# Shaping a minibinder against precorrin-2 C(20)-methyltransferase

The starting design was a 79-residue minibinder with three helices, the second of which lay across a set of loops on bacterial precorrin-2 C(20)-methyltransferase. All structures and outcomes here were computed, and none was measured in an experiment.

Target sequence: MKLGRFYGIGVGPGDPELLTIKALNRLRSVDVICYPACRPGAGSYALRIVQGLVGERAELKGLLFPMEREMERLVPIWKESVAAIYGDLSAGREVAFITEGDPFFYSTFVYLYDLMRQLHPEVAIEVIPGISSVMAASVRAGVPLAMADERMAVLPATYEDDYLEEALDRFDTVVFIKVSSVLPKLIALLERMKLIDRAVMVERCGSAEERLVYDLSTLRETRLNYLSLVIVRKGECR

Starting binder: MIILTKKEFDAIRDALLSKLEKVYKEEGYKSDAFKYDSPFYDASSWYEVEVGEGEPFLLEDLEYLYKLYLEPYEKKVNS

Folding the sequences together gives this model.
């Protein structure tokens, strides 16, 4: 039997209207749509973005989505996901795996992609880009990421202060992701570097719960949603 | 099936994180970064995103995440 094709599809940051036409067309044609879930049958942020647009044709499969950092534990979990997907592909079914944002930008889909290629190199894989939360947040906040010869960096805020400070010193724009766990640290650093007034926080960009905060000092005692980022732009173009 | 309010979910998650933080302090780790810079915090925060659009928080789901993501200490002790 001829193998089905495997698609990795970015579905954008939250707003269904930020889904690409290519992603939508593929999601409407595949036989199986896999999505990350904490357990089978659980809801999924990525699925909710597309669910009103894809009809009832495809089978929906929740796959365990490991957030594990240790590769020793990560590989067995991803092998189970690969085996499930390959089972459908072996039956000649077309399979998509959807992920929030873009599949190659801070997405654990890369581990699934790499492992599928290692274990089943005969599988044809197409990866369809999506609009990352970084790009969407820039637009929503009214803060250009980079112009002309400007340099930008994107990095997790969980790095040591020296790395964060180096990025803030060397780049015209720094976008911090994973800020929810270290927000007080980041605010203190920005205050020390006199950049707090150049920062904007964007929470749950593209969703109904989206929040923009231009005065980060109001967030010192606040827990942010996991889908939060901070854009720091040092210069005005004047 | 035990349904949690958001306050109850946060409190139980924080209690589990504090248990892990105590273990990490005994092993020489710095306290505040490890509490909120852990696989369990990341996974439970993503779970909150996934179910937070009108679905109830379930104790069983938090226990499932604990088994998958917080047990590196318990697995190391048992291996």
């Amino acid at each position: 039997m001829k193998l089905g094709r495997f698609y990795g599809i970015g579905v954008g940051p939250g707003d269904p209207e930020l889904l690409t036409i290519k992603a939508l067309n593929r999601l409407r044609s595949v036989d199986v749509i896999c999505y990350p879930a904490c357990r089978p049958g659980a809801g999924s942020y990525a699925l909710r973005i597309v669910q009103g647009l894809v009809g009832e044709r495809a089978e929906l499969k929740g796959l365990l989505f490991p957030m594990e950092r240790e590769m020793e534990r990560l590989v067995p979990i991803w092998k189970e996901s690969v085996a499930a997907i390959y089972g459908d592909l072996s039956a000649g079914r077309e399979v998509a795996f959807i992920t929030e944002g873009d599949p190659f930008f801070y997405s654990t889909f890369v581990y699934l992609y790499d492992l599928m290629r290692q274990l089943h190199p005969e599988v044809a894989i197409e990866v369809i880009p999506g609009i990352s939360s970084v790009m969407a947040a820039s637009v929503r906040a009214g803060v250009p990421l980079a112009m002309a010869d400007e340099r930008m960096a994107v990095l997790p805020a969980t790095y040591e202060d020296d790395y964060l400070e180096e990025a803030l010193d060397r780049f015209d724009t720094v976008v911090f992701i994973k800020v929810s766990s270290v927000l007080p640290k980041l605010i203190a650093l920005l205050e020390r570097m006199k950049l707090i007034d150049r920062a904007v926080m964007v929470e749950r960009c593209g969703s109904a719960e989206e929040r923009l905060v231009y005065d980060l000092s109001t967030l010192r005692e606040t827990r942010l949603n996991y889908l939060s980022l901070v854009i720091v732009r040092k210069g005005e173009c004047r | 099936m035990i349904i949690l309010t958001k306050k109850e979910f946060d409190a139980i998650r924080d209690a589990l994180l504090s248990k892990l933080e105590k273990v990490y302090k005994e092993e020489g780790y710095k306290s505040d970064a490890f509490k909120y810079d852990s696989p369990f915090y990341d996974a439970s925060s993503w779970y909150e995103v996934e179910v937070g659009e009108g679905e109830p928080f379930l104790l069983e789901d938090l226990e499932y995440l604990y088994k998958l993501y917080l047990e590196p200490y318990e697995k190391k002790v048992n291996s």

On the binder's helix 2, Ala43, Trp46 and Val49 covered a largely hydrophobic patch formed by target Met67, Tyr226, Leu227 and Tyr45. Around it, binder acids paired with target arginines: Asp14 with Arg223, Asp37 and Asp42 with Arg69, and Asp61 with Arg39. Each variant was made by mutating the best binder so far, the working design, and was compared with it.

## 1. Y47H and D61P

The predicted effect of Y47H with D61P was unfavorable for binding. Binder Tyr47 had rested against target Cys38, and binder Asp61 had formed a salt bridge with target Arg39. The variant could not be placed reliably, so its contacts were unknown. Proline removed the charge and may have disturbed helix 3, but neither mutation was tested alone.

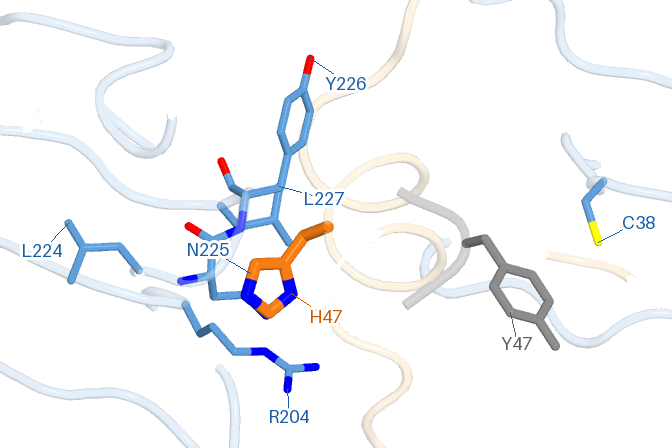
Y47H laid onto the earlier pose near target Cys38 and Tyr226, with the old side chain gray, the new one orange and target residues blue. Only one of the repeated predictions is pictured each time, with dashes for its possible hydrogen bonds; the text counts only contacts that most of the models share.

## 2. Y64R

With Y64R, the modelled complex seemed more tightly bound. On binder helix 3, Tyr64 had leaned on target Arg39, whereas the arginine hydrogen-bonded to the backbone of target Cys38. A long, flexible hydrogen-bond donor plausibly suited that loop.

Elsewhere, binder Glu55 gained a salt bridge to target Arg39, binder Trp46 met target Glu100, and binder Tyr41 traded packing for a hydrogen bond at target Ser181, though some other packing was lost. This variant became the working design.

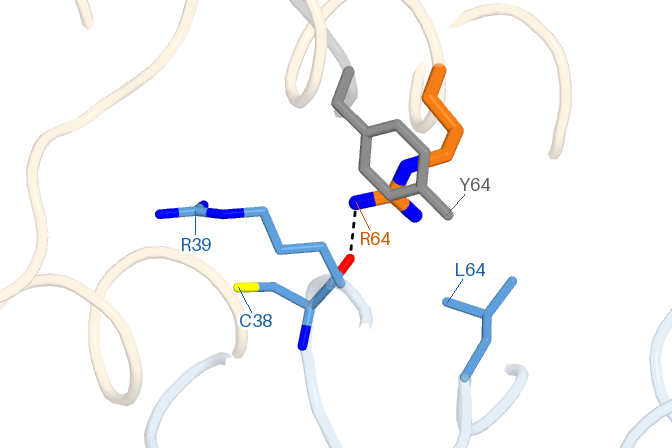
Y64R beside target Cys38, Arg39 and Leu64.

## 3. S38V, R64F and L68V

Together, S38V, R64F and L68V were predicted to hurt binding badly. Binder Ser38 had only grazed target Arg69, while the backbone of binder Leu68 had hydrogen-bonded to target Arg73. No dependable pose emerged. Phenylalanine could not supply the arginine's hydrogen bond to target Cys38, although that was only one possible cause.

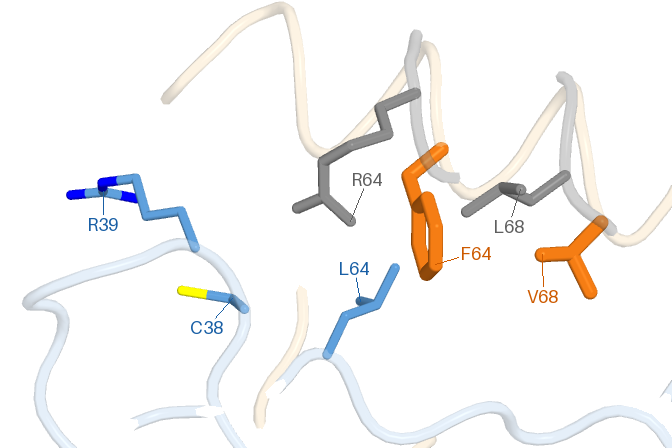
R64F and L68V overlaid on the earlier pose, with target Cys38, Arg39 and Leu64.

## 4. S38V

S38V alone was expected to give a far poorer binder than the working design. The serine's faint contact with target Arg69 did not explain this, and the valine's placement was uncertain. Perhaps a branched, nonpolar side chain fitted poorly with helix 2 seated as it was.

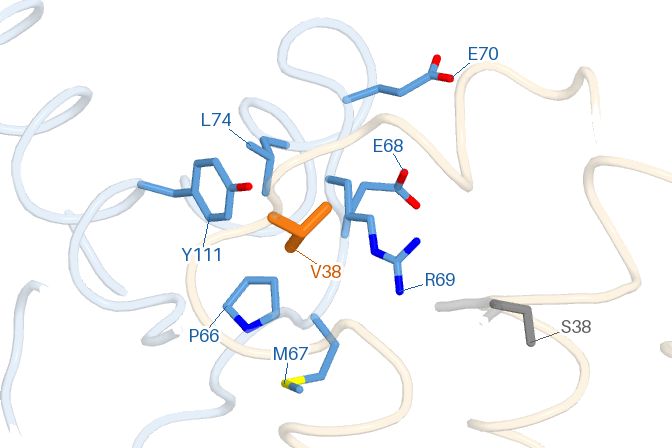
S38V superimposed on the earlier pose near target Met67, Glu68 and Arg69.

## 5. R13A, D14P and S31Q

The computed effect of R13A, D14P and S31Q was strongly unfavorable. Target Arg223 had faced both a like charge, binder Arg13, and a salt-bridge partner, binder Asp14. Binder Ser31 had hardly reached target Glu160. No clear binding mode was found, and losing the salt bridge while putting proline into helix 1 may have outweighed any relief from repulsion.

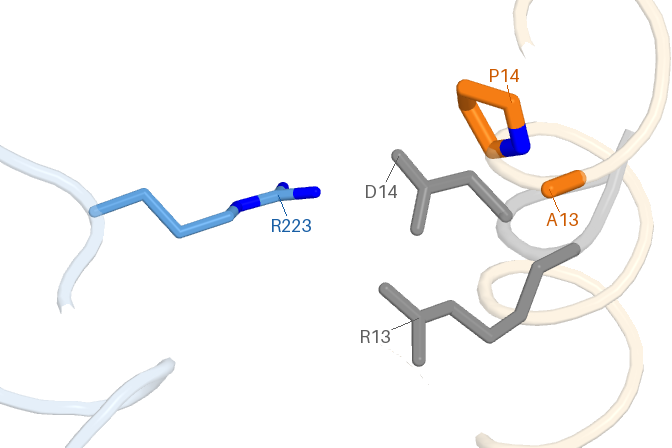
D14P and R13A laid onto the earlier pose beside target Arg223.

## 6. A33H, D42L and Y69W

With A33H, D42L and Y69W, the predicted complex seemed much more loosely bound. Binder Ala33 had touched target Lys185, and binder Tyr69 had lain along target Pro66 to Glu68, hydrogen-bonding to the Met67 backbone. Binder Asp42 had made salt bridges to target Arg69 and Lys178 and a hydrogen bond to target Tyr226, which a leucine side chain could not reproduce. The new pose was unresolved, as was each mutation's share of the loss.

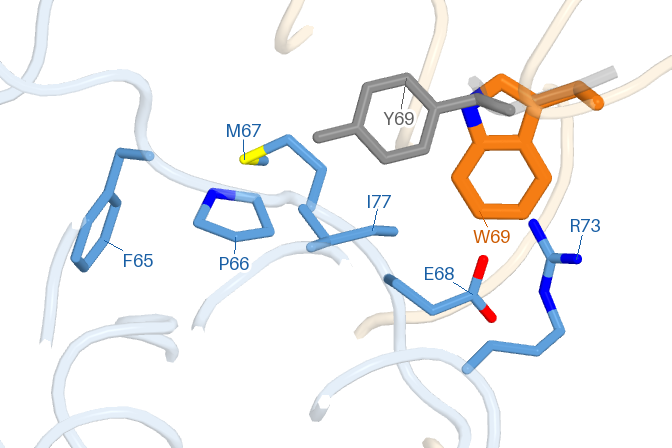
Y69W overlaid on the earlier pose near target Pro66, Met67 and Glu68.

## 7. D14W, S31D and P39W

The combination of D14W, S31D and P39W hurt predicted binding severely. Binder Asp14 had paired with target Arg223, while binder Ser31 had skimmed target Glu160 and binder Pro39 had skimmed target Met67 and Glu68. The lost pairing, a new acid near a glutamate and the added bulk were all possible causes, with no trustworthy structure to separate them.

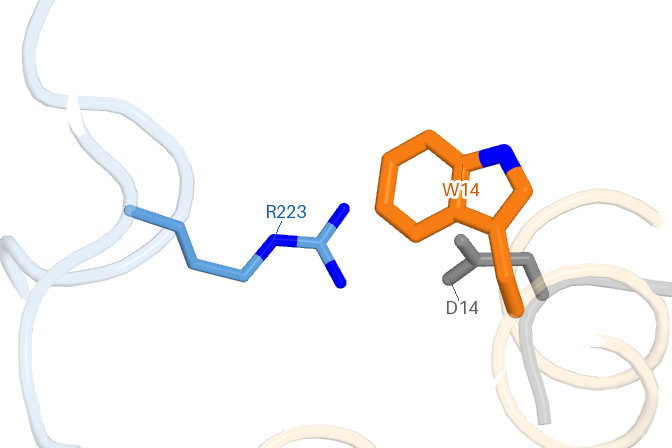
D14W placed on the earlier pose next to target Arg223.

## 8. D42Y

D42Y in the binder was predicted to leave it poorer than the working design. The aspartate had engaged target Arg69, Lys178 and Tyr226, but the tyrosine's contacts could not be assigned. This single mutation suggested that a compact acid suited those basic surroundings better than a large neutral ring.

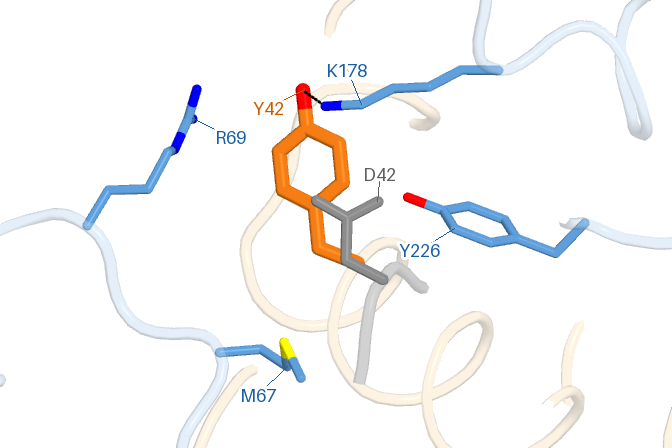
D42Y among target Met67, Arg69, Lys178 and Tyr226.

## 9. L68V

The modelled effect of L68V was highly unfavorable for binding. Binder Leu68 had bonded to target Arg73 through its backbone, which valine also has, so that contact offered no direct explanation. The variant had no convincing pose, and valine's branching may have unsettled helix 3 in this setting.

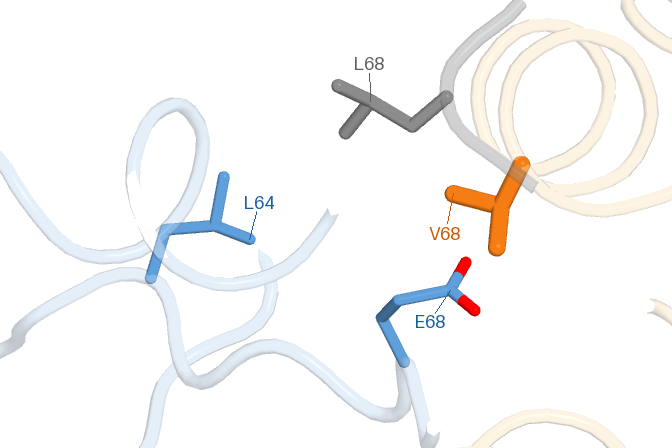
L68V superimposed on the earlier pose, with target Leu64 and Glu68.

## 10. D42F, A43V and R64M

With D42F, A43V and R64M, the computed complex seemed far looser. The mutations removed the charge of binder Asp42, enlarged binder Ala43 where it had met target Met67, and took away the arginine that had bonded to target Cys38. The new interface was uncertain, but the result agreed with a preference for aspartate at binder position 42.

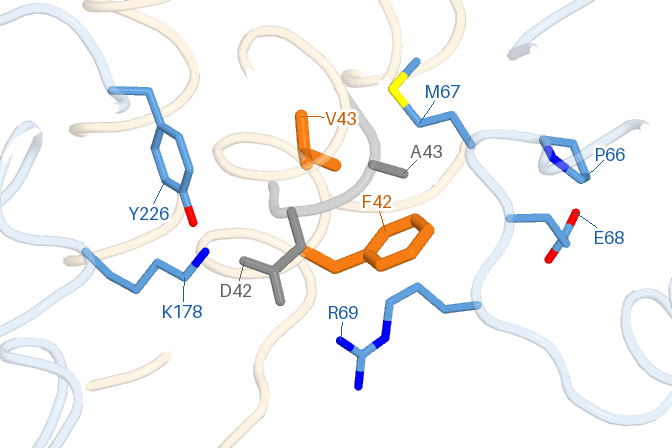
D42F and A43V near target Met67, Arg69, Lys178 and Tyr226.

## 11. L58F

The L58F change was predicted to hurt binding greatly. Leu58, in a binder loop, had nestled against target Arg39. Aromatic rings can stack on arginine, but no reliable pose supported that here. The larger, flatter side chain may simply have fitted less well.

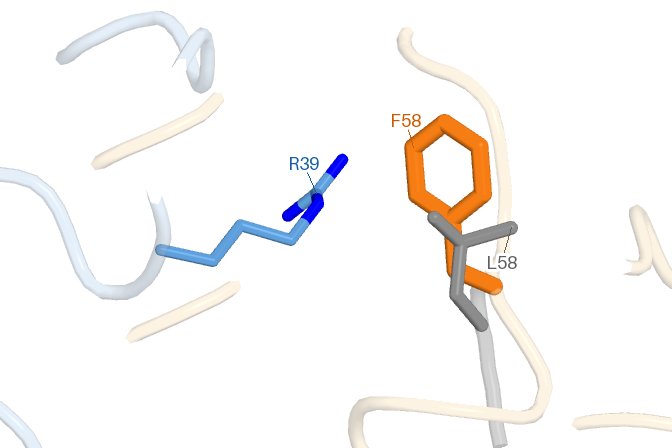
L58F beside target Arg39.

## 12. Y29H

Y29H was expected to make a much poorer binder than the working design. Tyr29, in another binder loop, had made only glancing contact with target Glu160, and the variant's position was unclear. The contacts did not account for so large a drop.

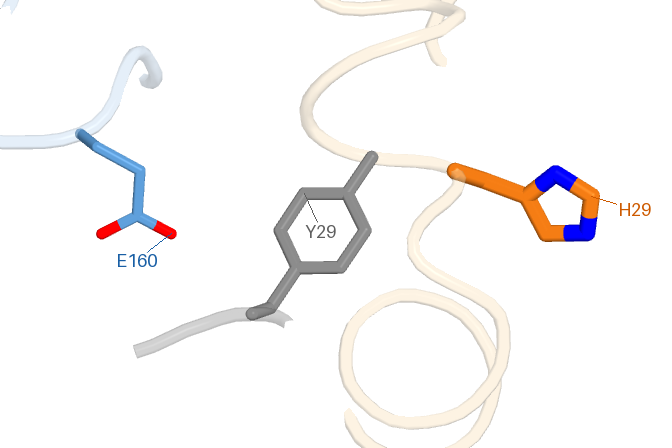
Y29H laid onto the earlier pose near target Glu160.

## 13. Y36T, D37E and Y69M

The predicted effect of Y36T, D37E and Y69M was very unfavorable. Binder Tyr36 had rested on target Ser181, binder Asp37 had paired with target Arg69 and Lys178, and binder Tyr69 had held the target's Met67 loop. The variant found no definite position. Losing the rings or lengthening the acid could each have contributed.

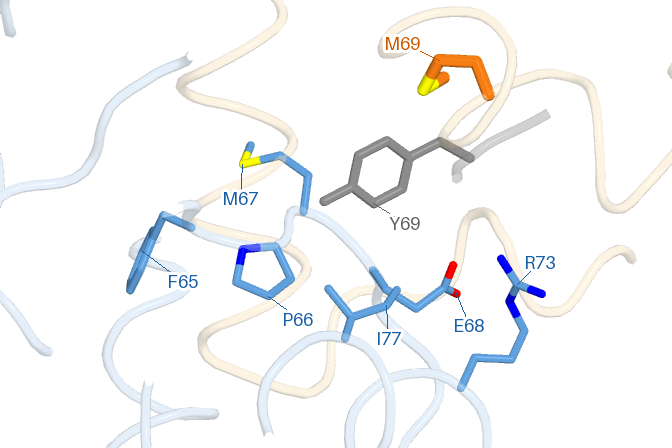
Y69M overlaid on the earlier pose by target Pro66, Met67 and Glu68.

## 14. S38V and L68V

With S38V and L68V, the modelled complex seemed much less tightly bound. The original residues had sat by target Arg69 and Arg73 respectively, and the valines' contacts were indeterminate. Each mutation had been unfavorable alone in this working design, and neither compensated for the other.

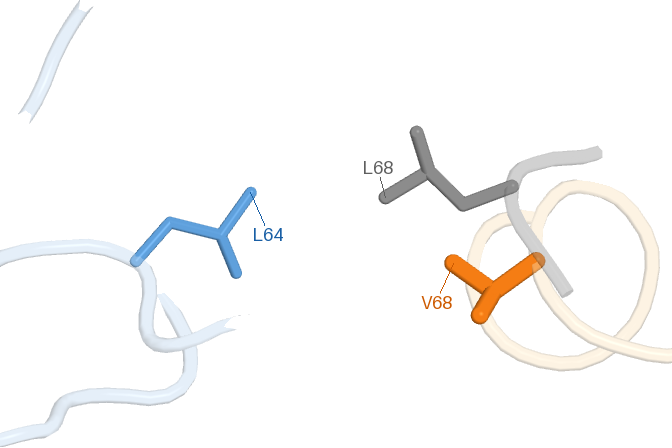
L68V placed on the earlier pose, with target Leu64.

## 15. A33G, D37E and Y47I

Combining A33G, D37E and Y47I hurt computed binding sharply. Binder Ala33 and Tyr47 had touched target Lys185 and Cys38 respectively, while binder Asp37 had bridged target Arg69 and Lys178. The resulting pose was too uncertain to interpret. Glycine may have loosened helix 2, and glutamate kept the charge but altered its reach.

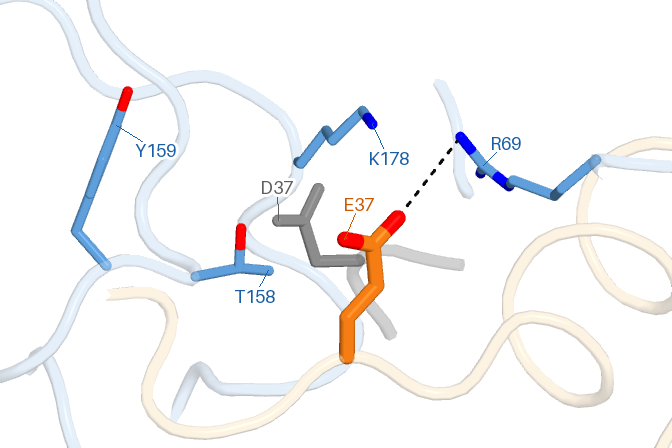
D37E among target Arg69, Thr158, Tyr159 and Lys178.

## 16. Y73Q

Y73Q in the binder was predicted to leave it far weaker than the working design. Tyr73, on binder helix 3, had hydrogen-bonded to target Glu68. Glutamine can also donate hydrogen bonds, but it is shorter and more flexible, so it may have failed to reach. There was no firm pose to confirm this.

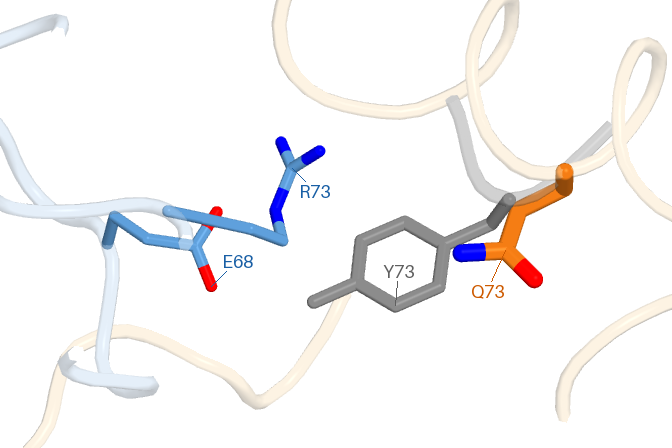
Y73Q superimposed on the earlier pose near target Glu68 and Arg73.

## 17. D37Y, R64F and L68V

The computed effect of D37Y, R64F and L68V was strongly favorable for binding. The binder shifted on the target. Its Asp37 had paired with target Arg69 and Lys178, whereas Tyr37 lay against target Ser181 and hydrogen-bonded to target Arg223. Binder positions 64 and 68 gave up their hydrogen bonds to target Cys38 and Arg73. Instead, Phe64 packed against target Met67 and Glu68, and Val68 against target Glu68 and Arg69.

Target Arg223 also gained packing from binder Leu17 and a salt bridge from binder Glu21, and no longer sat close to binder Arg13. Binder Tyr29 reached target Lys185, while binder Tyr36 left target Ser181 and binder Tyr41 lost a hydrogen bond to target Ser180.

The shift probably let the nonpolar replacements on helix 3 become useful, although no single mutation could be credited. All three were carried into the working design.

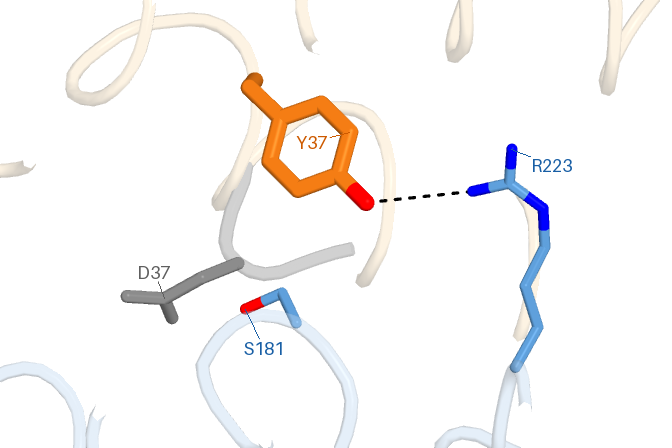
D37Y with target Ser181 and Arg223, the old binder laid onto the new pose.

## 18. S38V and K67E

With S38V and K67E, the predicted complex seemed more tightly bound. In the shifted pose, binder Ser38 had hydrogen-bonded to target Ser181, and valine replaced that bond with packing against target Thr158, Ser181 and Val182. Binder Phe34 gained contact with target Lys185, while binder Tyr37 and Val68 lost their packing against target Ser181 and Glu68 respectively.

The valine apparently now had neighbours that suited its methyl groups. Binder position 67 made no consistent target contact before or after, but its charge reversal could also have helped near this arginine-rich surface. Both mutations were kept.

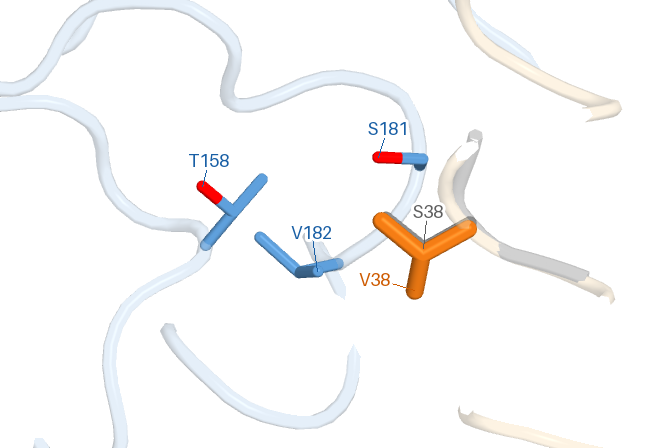
S38V against target Thr158, Ser181 and Val182.

## The final design

Variant 18 was the best overall, with a confidently modelled interface and far better predicted binding than the start. Its net mutations were D37Y, S38V, Y64F, K67E and L68V.

Final binder: MIILTKKEFDAIRDALLSKLEKVYKEEGYKSDAFKYYVPFYDASSWYEVEVGEGEPFLLEDLEFLYEVYLEPYEKKVNS

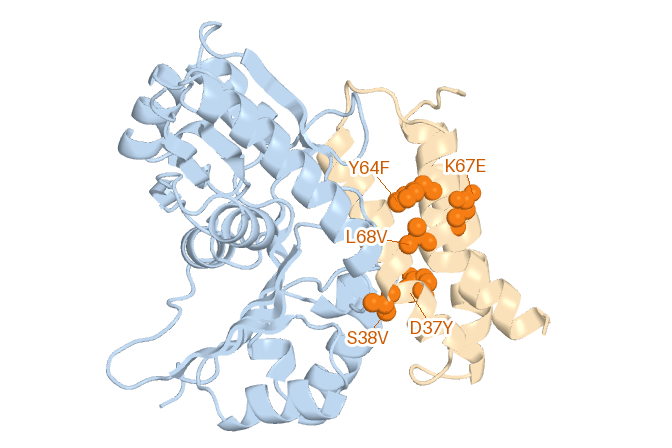
The whole final complex, with the target pale blue, the binder pale orange and side chains that differ from the start as orange spheres.

## What this target wants from a binder

The predictions favored a hydrophobic middle, with binder Ala43, Trp46, Tyr47 and Val49 covering target Met67, Tyr226, Leu227, Cys38 and Tyr45. On one side, binder Val38 and the aromatic Tyr29, Phe34 and Tyr41 fitted the target's stretch from Ser180 to Lys185. On the other, binder Phe64, Val68 and Tyr69 held target Met67 to Arg69.

They also favored acids facing the outer arginines: binder Asp14 and Glu21 for target Arg223, and binder Asp61 for target Arg39. Aspartate was preferred to every replacement tried at binder position 42, where it ended up hydrogen-bonding to target Ser181.

The predictions argued against D42Y, L58F, Y29H and Y73Q, at least before the pose shifted, and against the combinations that put proline in a helix. Context mattered, however. S38V, R64F and L68V were strongly disfavored as a trio, yet all belonged to the best design alongside D37Y and K67E, so they were favored as part of that set and its shifted pose.